# Mutating a nanobody against a DUF2442 protein

The target is a DUF2442 domain-containing protein from Prolixibacteraceae.

Target sequence: MKIVEEPIVDYQIKIAVTGTVILDNYKLQITFNDETKTIVDFESFLKNSQHPAIKKYLDKTNFRNFEIVDGNINWNDYDMIFPVEDLKKGQIS

The starting binder is a 115-residue nanobody: EVQLVESGGGLVQAGESLRLSCAASGSTVNFYGAGWYRQPPGKQREGVAAIFDGISPYYAESVKGRFAISKANAKNTVYLQMNSLRPEDTAVYYCKVIHEDVRYWGQGTQVTVSS

The predicted pose of the binder on its target:
């Protein structure tokens, strides 16, 4: 007997950001929908970039001005955004 | 000044593929980042995909596994490969390019997917 509900793959929960806490400097504590938390440090990424469109986030007012959109951290209408999987692993450099 | 021209849109049947191109004209630029957005009929514009130097490409959940963004800096061009198209992918697609600290937008290309 075959009991298959298609599409059963849709029941797997995608990883999504549900909250953030701004820490010191360029660190964010990011909470995901599975209740886990990861601290991500953006300092090296920001300081090592040669692009003005990224380096402007060294100004902490700009860095802190983000929204959670569609389960991810979104700076200025997708001007800077990281795959949620990379945020969860802390791999952004 | 930089002007962006999207191409590759059109009318296709569900399940088919399209490849959008966004070519910059004017100055030679080295794109740090680029993105594709879409505006479905009667809805607000939404982000679809984004690519930045030093970051893995971003995709909206609704298009993951079906769409692929890429850029060719030597050609000042950004691409969106759209596979397994669905009627709900019907929208005007816009590209955005970020050069230095300035955003540039294309005028949009219509994609219509019929069942």
């Amino acid at each position: 007997m075959k009991i298959v509900e298609e599409p059963i793959v849709d029941y797997q929960i995608k990883i999504a950001v549900t909250g953030t806490v701004i820490l010191d400097n360029y660190k964010l504590q990011i909470t995901f929908n599975d209740e886990t938390k990861t601290i991500v440090d953006f300092e090296s990424f920001l300081k090592n970039s040669q692009h003005p469109a990224i380096k402007k986030y060294l100004d902490k007012t700009n860095f802190r001005n983000f929204e959670i959109v569609d389960g991810n951290i979104n700076w200025n209408d997708y001007d800077m955004i990281f795959p949620v999987e990379d945020l969860k692993k802390g791999q952004i450099s | 000044e930089v002007q962006l021209v999207e191409s590759g849109g059109g009318l296709v049947q569900a399940g088919e593929s399209l490849r959008l191109s966004c070519a910059a004209s004017g100055s030679t630029v080295n794109f740090y980042g680029a993105g594709w957005y879409r505006q479905p009929p009667g809805k607000q514009r939404e982000g679809v995909a984004a690519i930045f130097d030093g970051i893995s490409p971003y995709y909206a959940e609704s298009v993951k596994g079906r769409f692929a963004i890429s850029k060719a800096n030597a050609k000042n061009t950004v691409y969106l490969q759209m596979n397994s198209l669905r009627p709900e992918d019907t929208a005007v697609y816009y590209c955005k390019v970020i050069h230095e600290d300035v955003r540039y937008w294309g005028q949009g290309t219509q994609v219509t997917v019929s069942s």

The site includes the target's N76–P83 loop and helical residues around A53 and D86. Numbering runs sequentially along each chain, without an antibody scheme. All structures and binding outcomes here are computed, not measured. Each step mutates the parent, the best design so far.

## Step 1: I55→S and Y58→R

In the binder's CDR2, I55 rests on target F45 and F82, and Y58 on target Y78 and I81. Does this variant hold on more tightly?

Prediction: Seemingly not; its grip loosens sharply. No reliable pose emerges, perhaps because polar side chains replace two hydrophobic contacts.

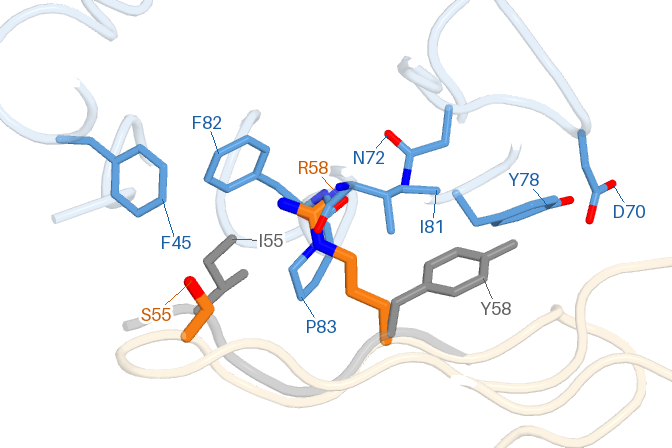
I55→S and Y58→R overlaid on the parent's pose near target F45, Y78, I81 and F82, with old side chains gray, new ones orange and target residues blue. The close-ups each come from a single predicted structure, whose polar contacts are dashed; the text counts only contacts that most of the models share.

## Step 2: Y58→A and K96→V

Binder Y58 lies against target Y78 and I81, while CDR3's K96 hydrogen-bonds to the target's D77 backbone and salt-bridges its D79. Should we expect improvement?

Prediction: No, expect a steep decline. The complex cannot be modelled confidently. Losing the ring, the charge or both could be responsible.

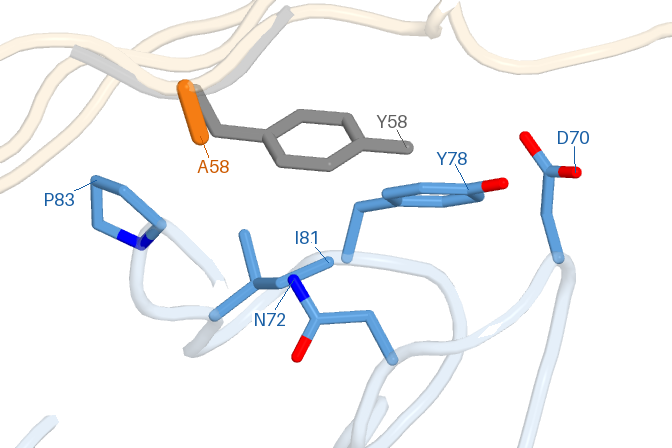
Y58→A overlaid on the parent's pose near target Y78 and I81.

## Step 3: Y32→I and P57→Y

Binder Y32, in CDR1, contacts target H51, A53 and I54; CDR2's P57 grazes target P83. Will the binder engage more strongly?

Prediction: No, far less strongly. Its placement is uncertain. Isoleucine may lack tyrosine's reach, though replacing proline could also matter.

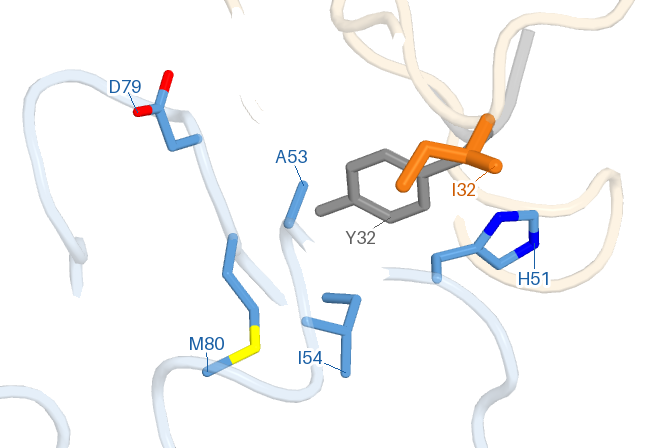
Y32→I overlaid on the parent's pose near target H51, A53 and I54.

## Step 4: F52→Y and P57→N

Binder F52, in CDR2, sits against target D79 and I81, and P57 brushes target P83. Does this pair make the binder stick better?

Prediction: Yes, it improves binding. Binder Y52 gives up target I81, keeps D79 and hydrogen-bonds to the Y78 backbone, while N57 stays peripheral. The new bond plausibly helps, but neither mutation is tested alone. Both carry forward.

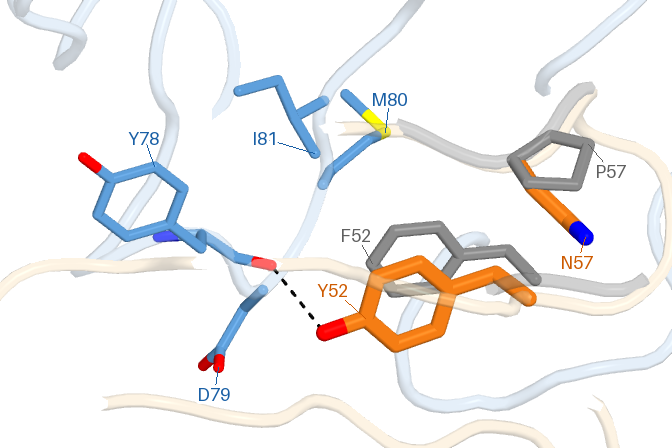
F52→Y and P57→N, with target Y78, D79 and I81.

## Step 5: Y32→W and R103→E

Binder Y32 covers target H51, A53 and I54. CDR3's R103 salt-bridges target D79 and hydrogen-bonds to the target's N76 backbone. Does the grip tighten?

Prediction: Seemingly not; it loosens greatly. No dependable pose is found. Glutamate may repel target D79, and tryptophan may crowd its neighbours.

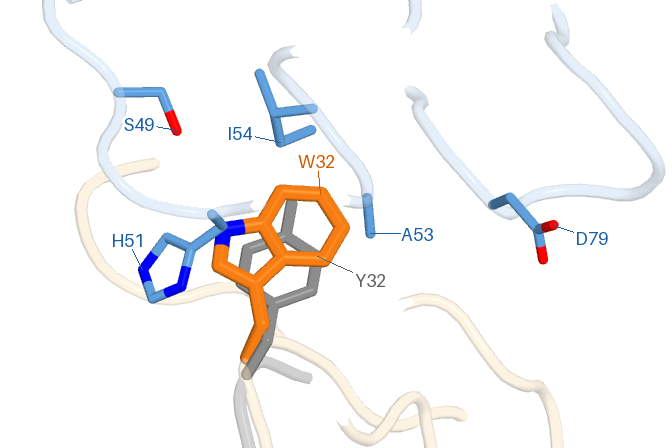
Y32→W overlaid on the parent's pose near target H51, A53 and I54.

## Step 6: Y58→G and E100→Y

Binder Y58 leans on target Y78 and I81; CDR3's E100 only skims target P52. Should we expect a better binder?

Prediction: No, expect a large decline. The model settles on no clear pose. Removing the ring at 58 is again a suspect, though not isolated.

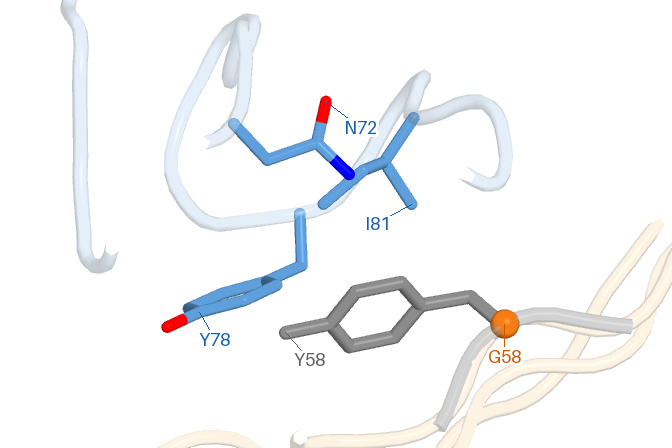
Y58→G overlaid on the parent's pose near target Y78 and I81.

## Step 7: Y32→I and D101→E

Binder Y32 meets target H51, A53 and I54, while CDR3's D101 touches target A53 and salt-bridges its K56. Will engagement strengthen?

Prediction: No, it weakens greatly. The pose is unreliable. Since glutamate keeps the charge, suspicion falls on Y32→I, shared with step 3, although the extra length at 101 might contribute.

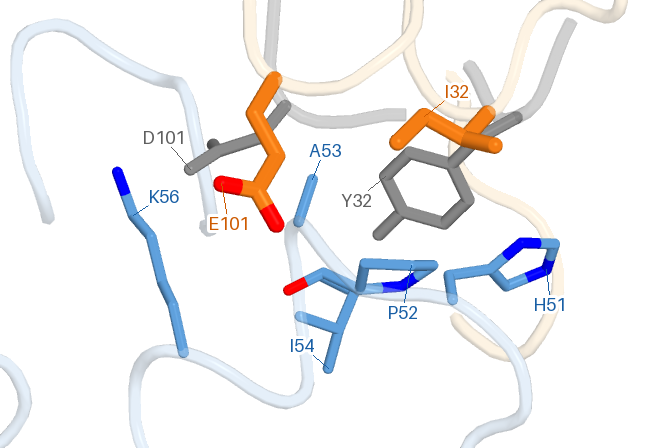
Y32→I and D101→E, with target H51, A53, I54 and K56.

## Step 8: S56→D and Y58→F

Binder S56, in CDR2, touches target P83 and hydrogen-bonds to its D86; Y58 contacts target Y78 and I81. Does this variant stick better?

Prediction: Yes, binding improves. Binder F58 keeps both contacts, suggesting that the hydroxyl is dispensable. Binder D56 lies against target P83 and D86, putting like charges together, so the contacts do not explain the gain. Both mutations join the parent.

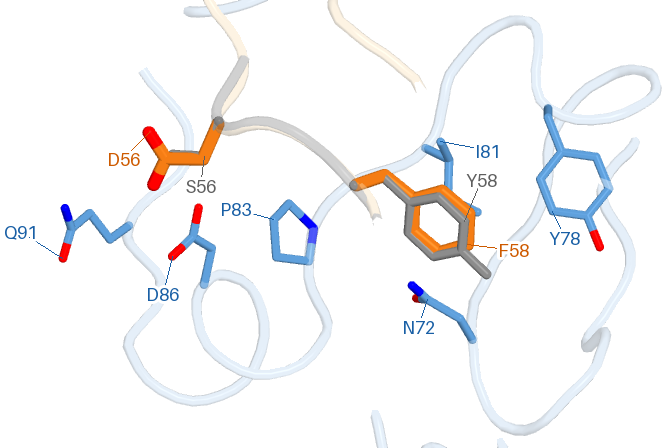
S56→D and Y58→F, with target Y78, I81, P83 and D86.

## Step 9: A50→M

Binder A50, in CDR2, hardly reaches target I81. Does methionine give a tighter hold?

Prediction: Seemingly yes. Binder M50 nestles against target Y78 and I81. This lone mutation earns the credit, probably by filling a gap with a flexible, nonpolar chain, and it is kept.

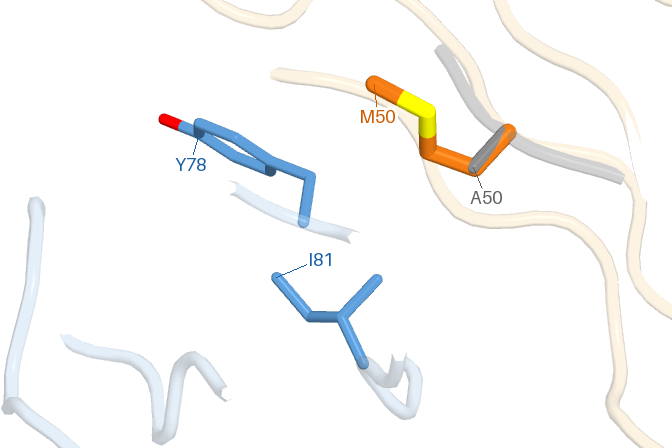
A50→M, with target Y78 and I81.

## Step 10: Y52→R and G54→I

Binder Y52 contacts target Y78 and D79 and bonds to the Y78 backbone; CDR2's G54 grazes target F45 and S93. Should we expect improvement?

Prediction: No, expect a sharp decline. Binder R52 bonds to the backbone of target Y78 and D79 but no longer lies against Y78, and binder I54 meets target F45 and S49. Binder R103 loses its bond to target N76 and nears the like-charged K56. The lost ring or a cramped CDR2 may outweigh the added contacts.

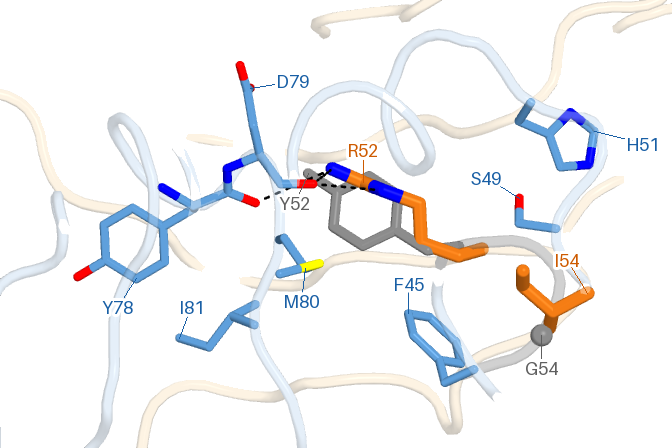
Y52→R and G54→I, with target F45, S49, Y78 and D79.

## Step 11: M50→R

Binder M50 fits against target Y78 and I81. Will arginine engage them more strongly?

Prediction: No, much less strongly. Binder R50 keeps both contacts and bonds to the backbone of target Y78 and D79. However, binder D53 and R103 lose their hydrogen bonds to target H51 and N76. A bulky, charged group here seems to unsettle the wider interface.

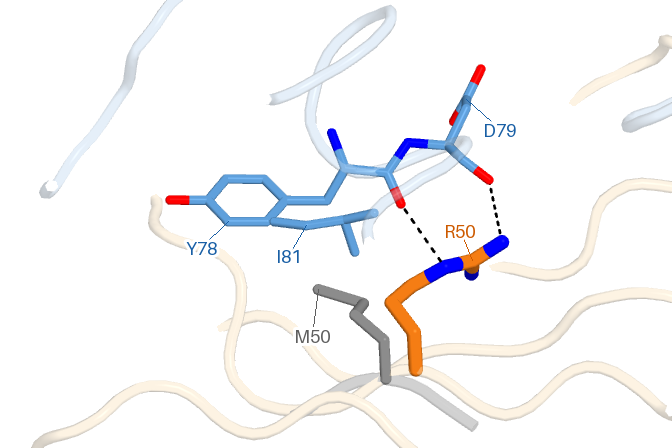
M50→R, with target Y78, D79 and I81.

## Step 12: M50→A and Y52→M

Binder M50 contacts target Y78 and I81, and Y52 holds target Y78 and D79. Does this pair improve binding?

Prediction: No, it makes binding worse. Binder A50 scarcely reaches its partners, while M52 loses the backbone bond and contacts target I54, which binder Y32 no longer touches. Reopening the gap filled in step 9 probably explains part of the loss.

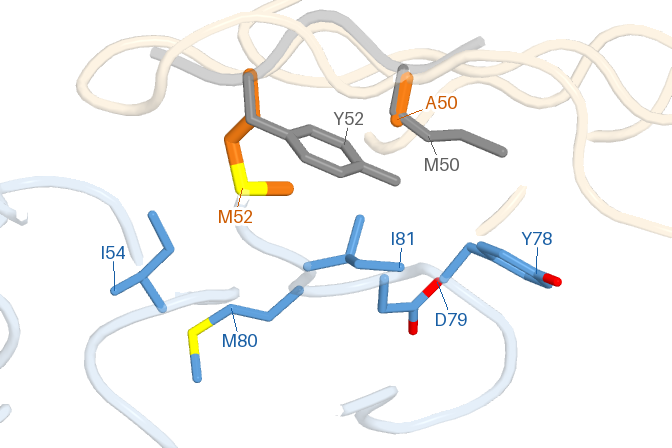
M50→A and Y52→M, with target I54, Y78, D79 and I81.

## Step 13: M50→A and D56→P

Binder M50 rests on target Y78 and I81, and D56 on target P83 and D86. Does the variant hold on more tightly?

Prediction: Seemingly not; its grip loosens drastically. No trustworthy pose appears. Earlier parents tolerate A50, which implicates proline, perhaps through distortion of CDR2.

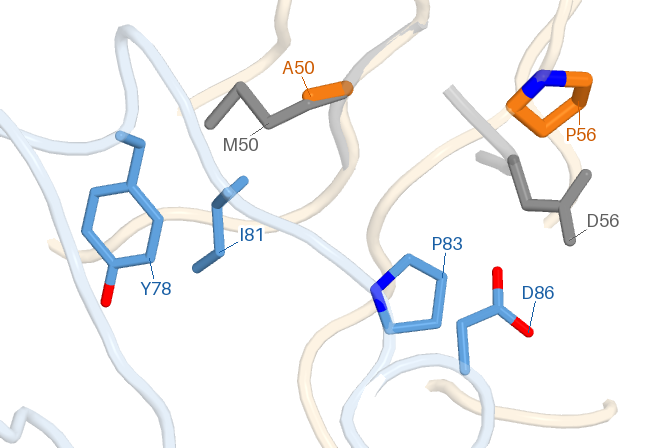
M50→A and D56→P overlaid on the parent's pose near target Y78, I81, P83 and D86.

## Step 14: D56→N and F58→Q

Binder D56 sits near the like-charged target D86, and F58 covers target Y78 and I81. Should we expect a gain?

Prediction: No, expect a large decline. Binder N56 hydrogen-bonds to target D86, while Q58 bonds to the target's I81 backbone and contacts its F82 and P83, but leaves Y78. Binder Y37 loses its bond to target D77, and M50 its contact with target I81. These polar gains apparently cannot replace the aromatic packing, though the two mutations are not separated.

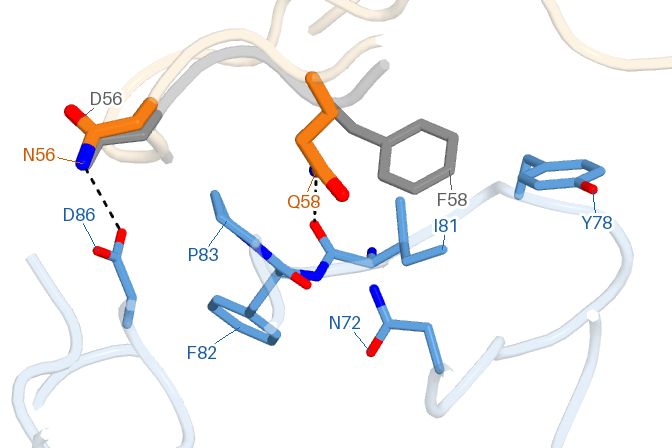
D56→N and F58→Q, with target Y78, I81, F82, P83 and D86.

## Step 15: M50→W and Y52→M

Binder M50 and Y52 both touch target Y78, reaching its I81 and D79 respectively. Will the binder engage more strongly?

Prediction: No, far less strongly. The pose is unresolved. Step 12 also has Y52→M and loses less, so tryptophan is probably too large for position 50.

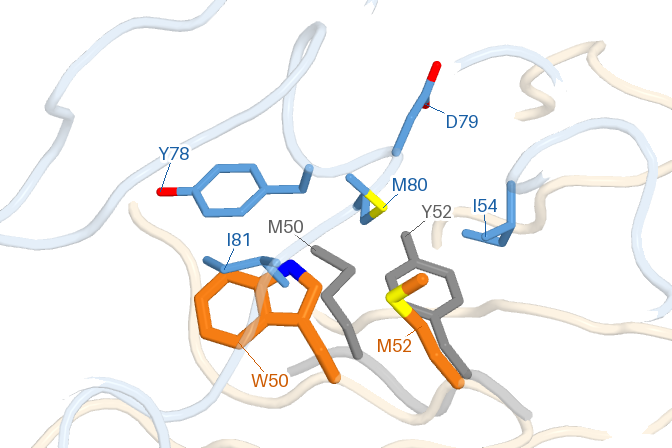
M50→W and Y52→M overlaid on the parent's pose near target Y78, D79 and I81.

## Step 16: Y52→D and D56→W

Binder Y52 lies against target Y78 and D79, and D56 against target P83 and D86. Does this variant stick better?

Prediction: No, binding becomes much worse. No convincing complex results. Aspartate may repel target D79, and tryptophan may not fit at 56.

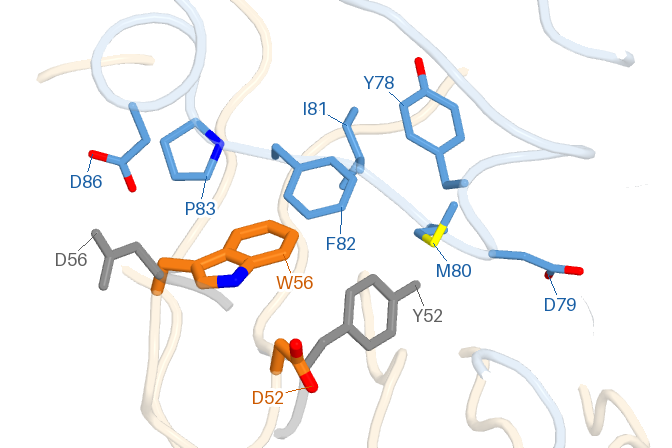
Y52→D and D56→W overlaid on the parent's pose near target Y78, D79, P83 and D86.

## What this target wants

The best design comes from step 9 and carries A50→M, F52→Y, S56→D, P57→N and Y58→F. It has a confidently modelled interface and is predicted to bind far better than the start.

Final sequence: EVQLVESGGGLVQAGESLRLSCAASGSTVNFYGAGWYRQPPGKQREGVAMIYDGIDNFYAESVKGRFAISKANAKNTVYLQMNSLRPEDTAVYYCKVIHEDVRYWGQGTQVTVSS

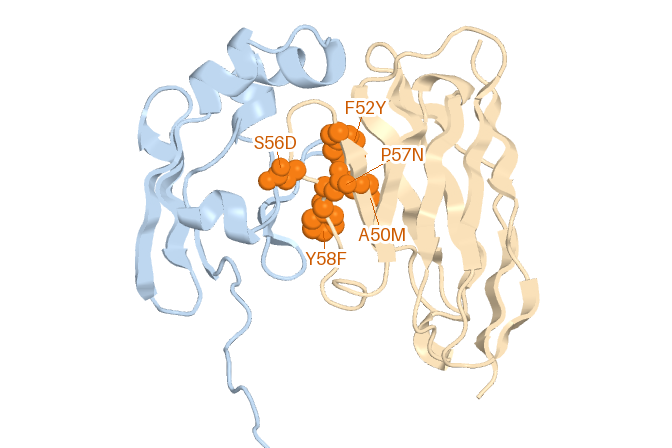
The final complex, with the target pale blue, the binder pale orange and side chains differing from the start as orange spheres.

The predictions favor nonpolar packing around target Y78 and I81: methionine at binder 50 and an aromatic ring at 58. At binder 52, they favor a tyrosine that can bond to the target's backbone.

They also favor keeping binder Y32 against target H51, A53 and I54, binder I55 against target F45 and F82, and positive K96 and R103 beside target D79, although this evidence comes from paired mutations. Binder D101 and K64 supply salt bridges to target K56 and E85, while binder Y37 and D53 hydrogen-bond to target D77 and H51. Binder 56 appears to accept serine or aspartate.

On the binder, the predictions argue against arginine or tryptophan at 50, proline at 56, losing the rings at 32, 52 or 58, and placing acidic residues beside target D79. Extra hydrogen bonds are not expected to help when they cost the surrounding packing.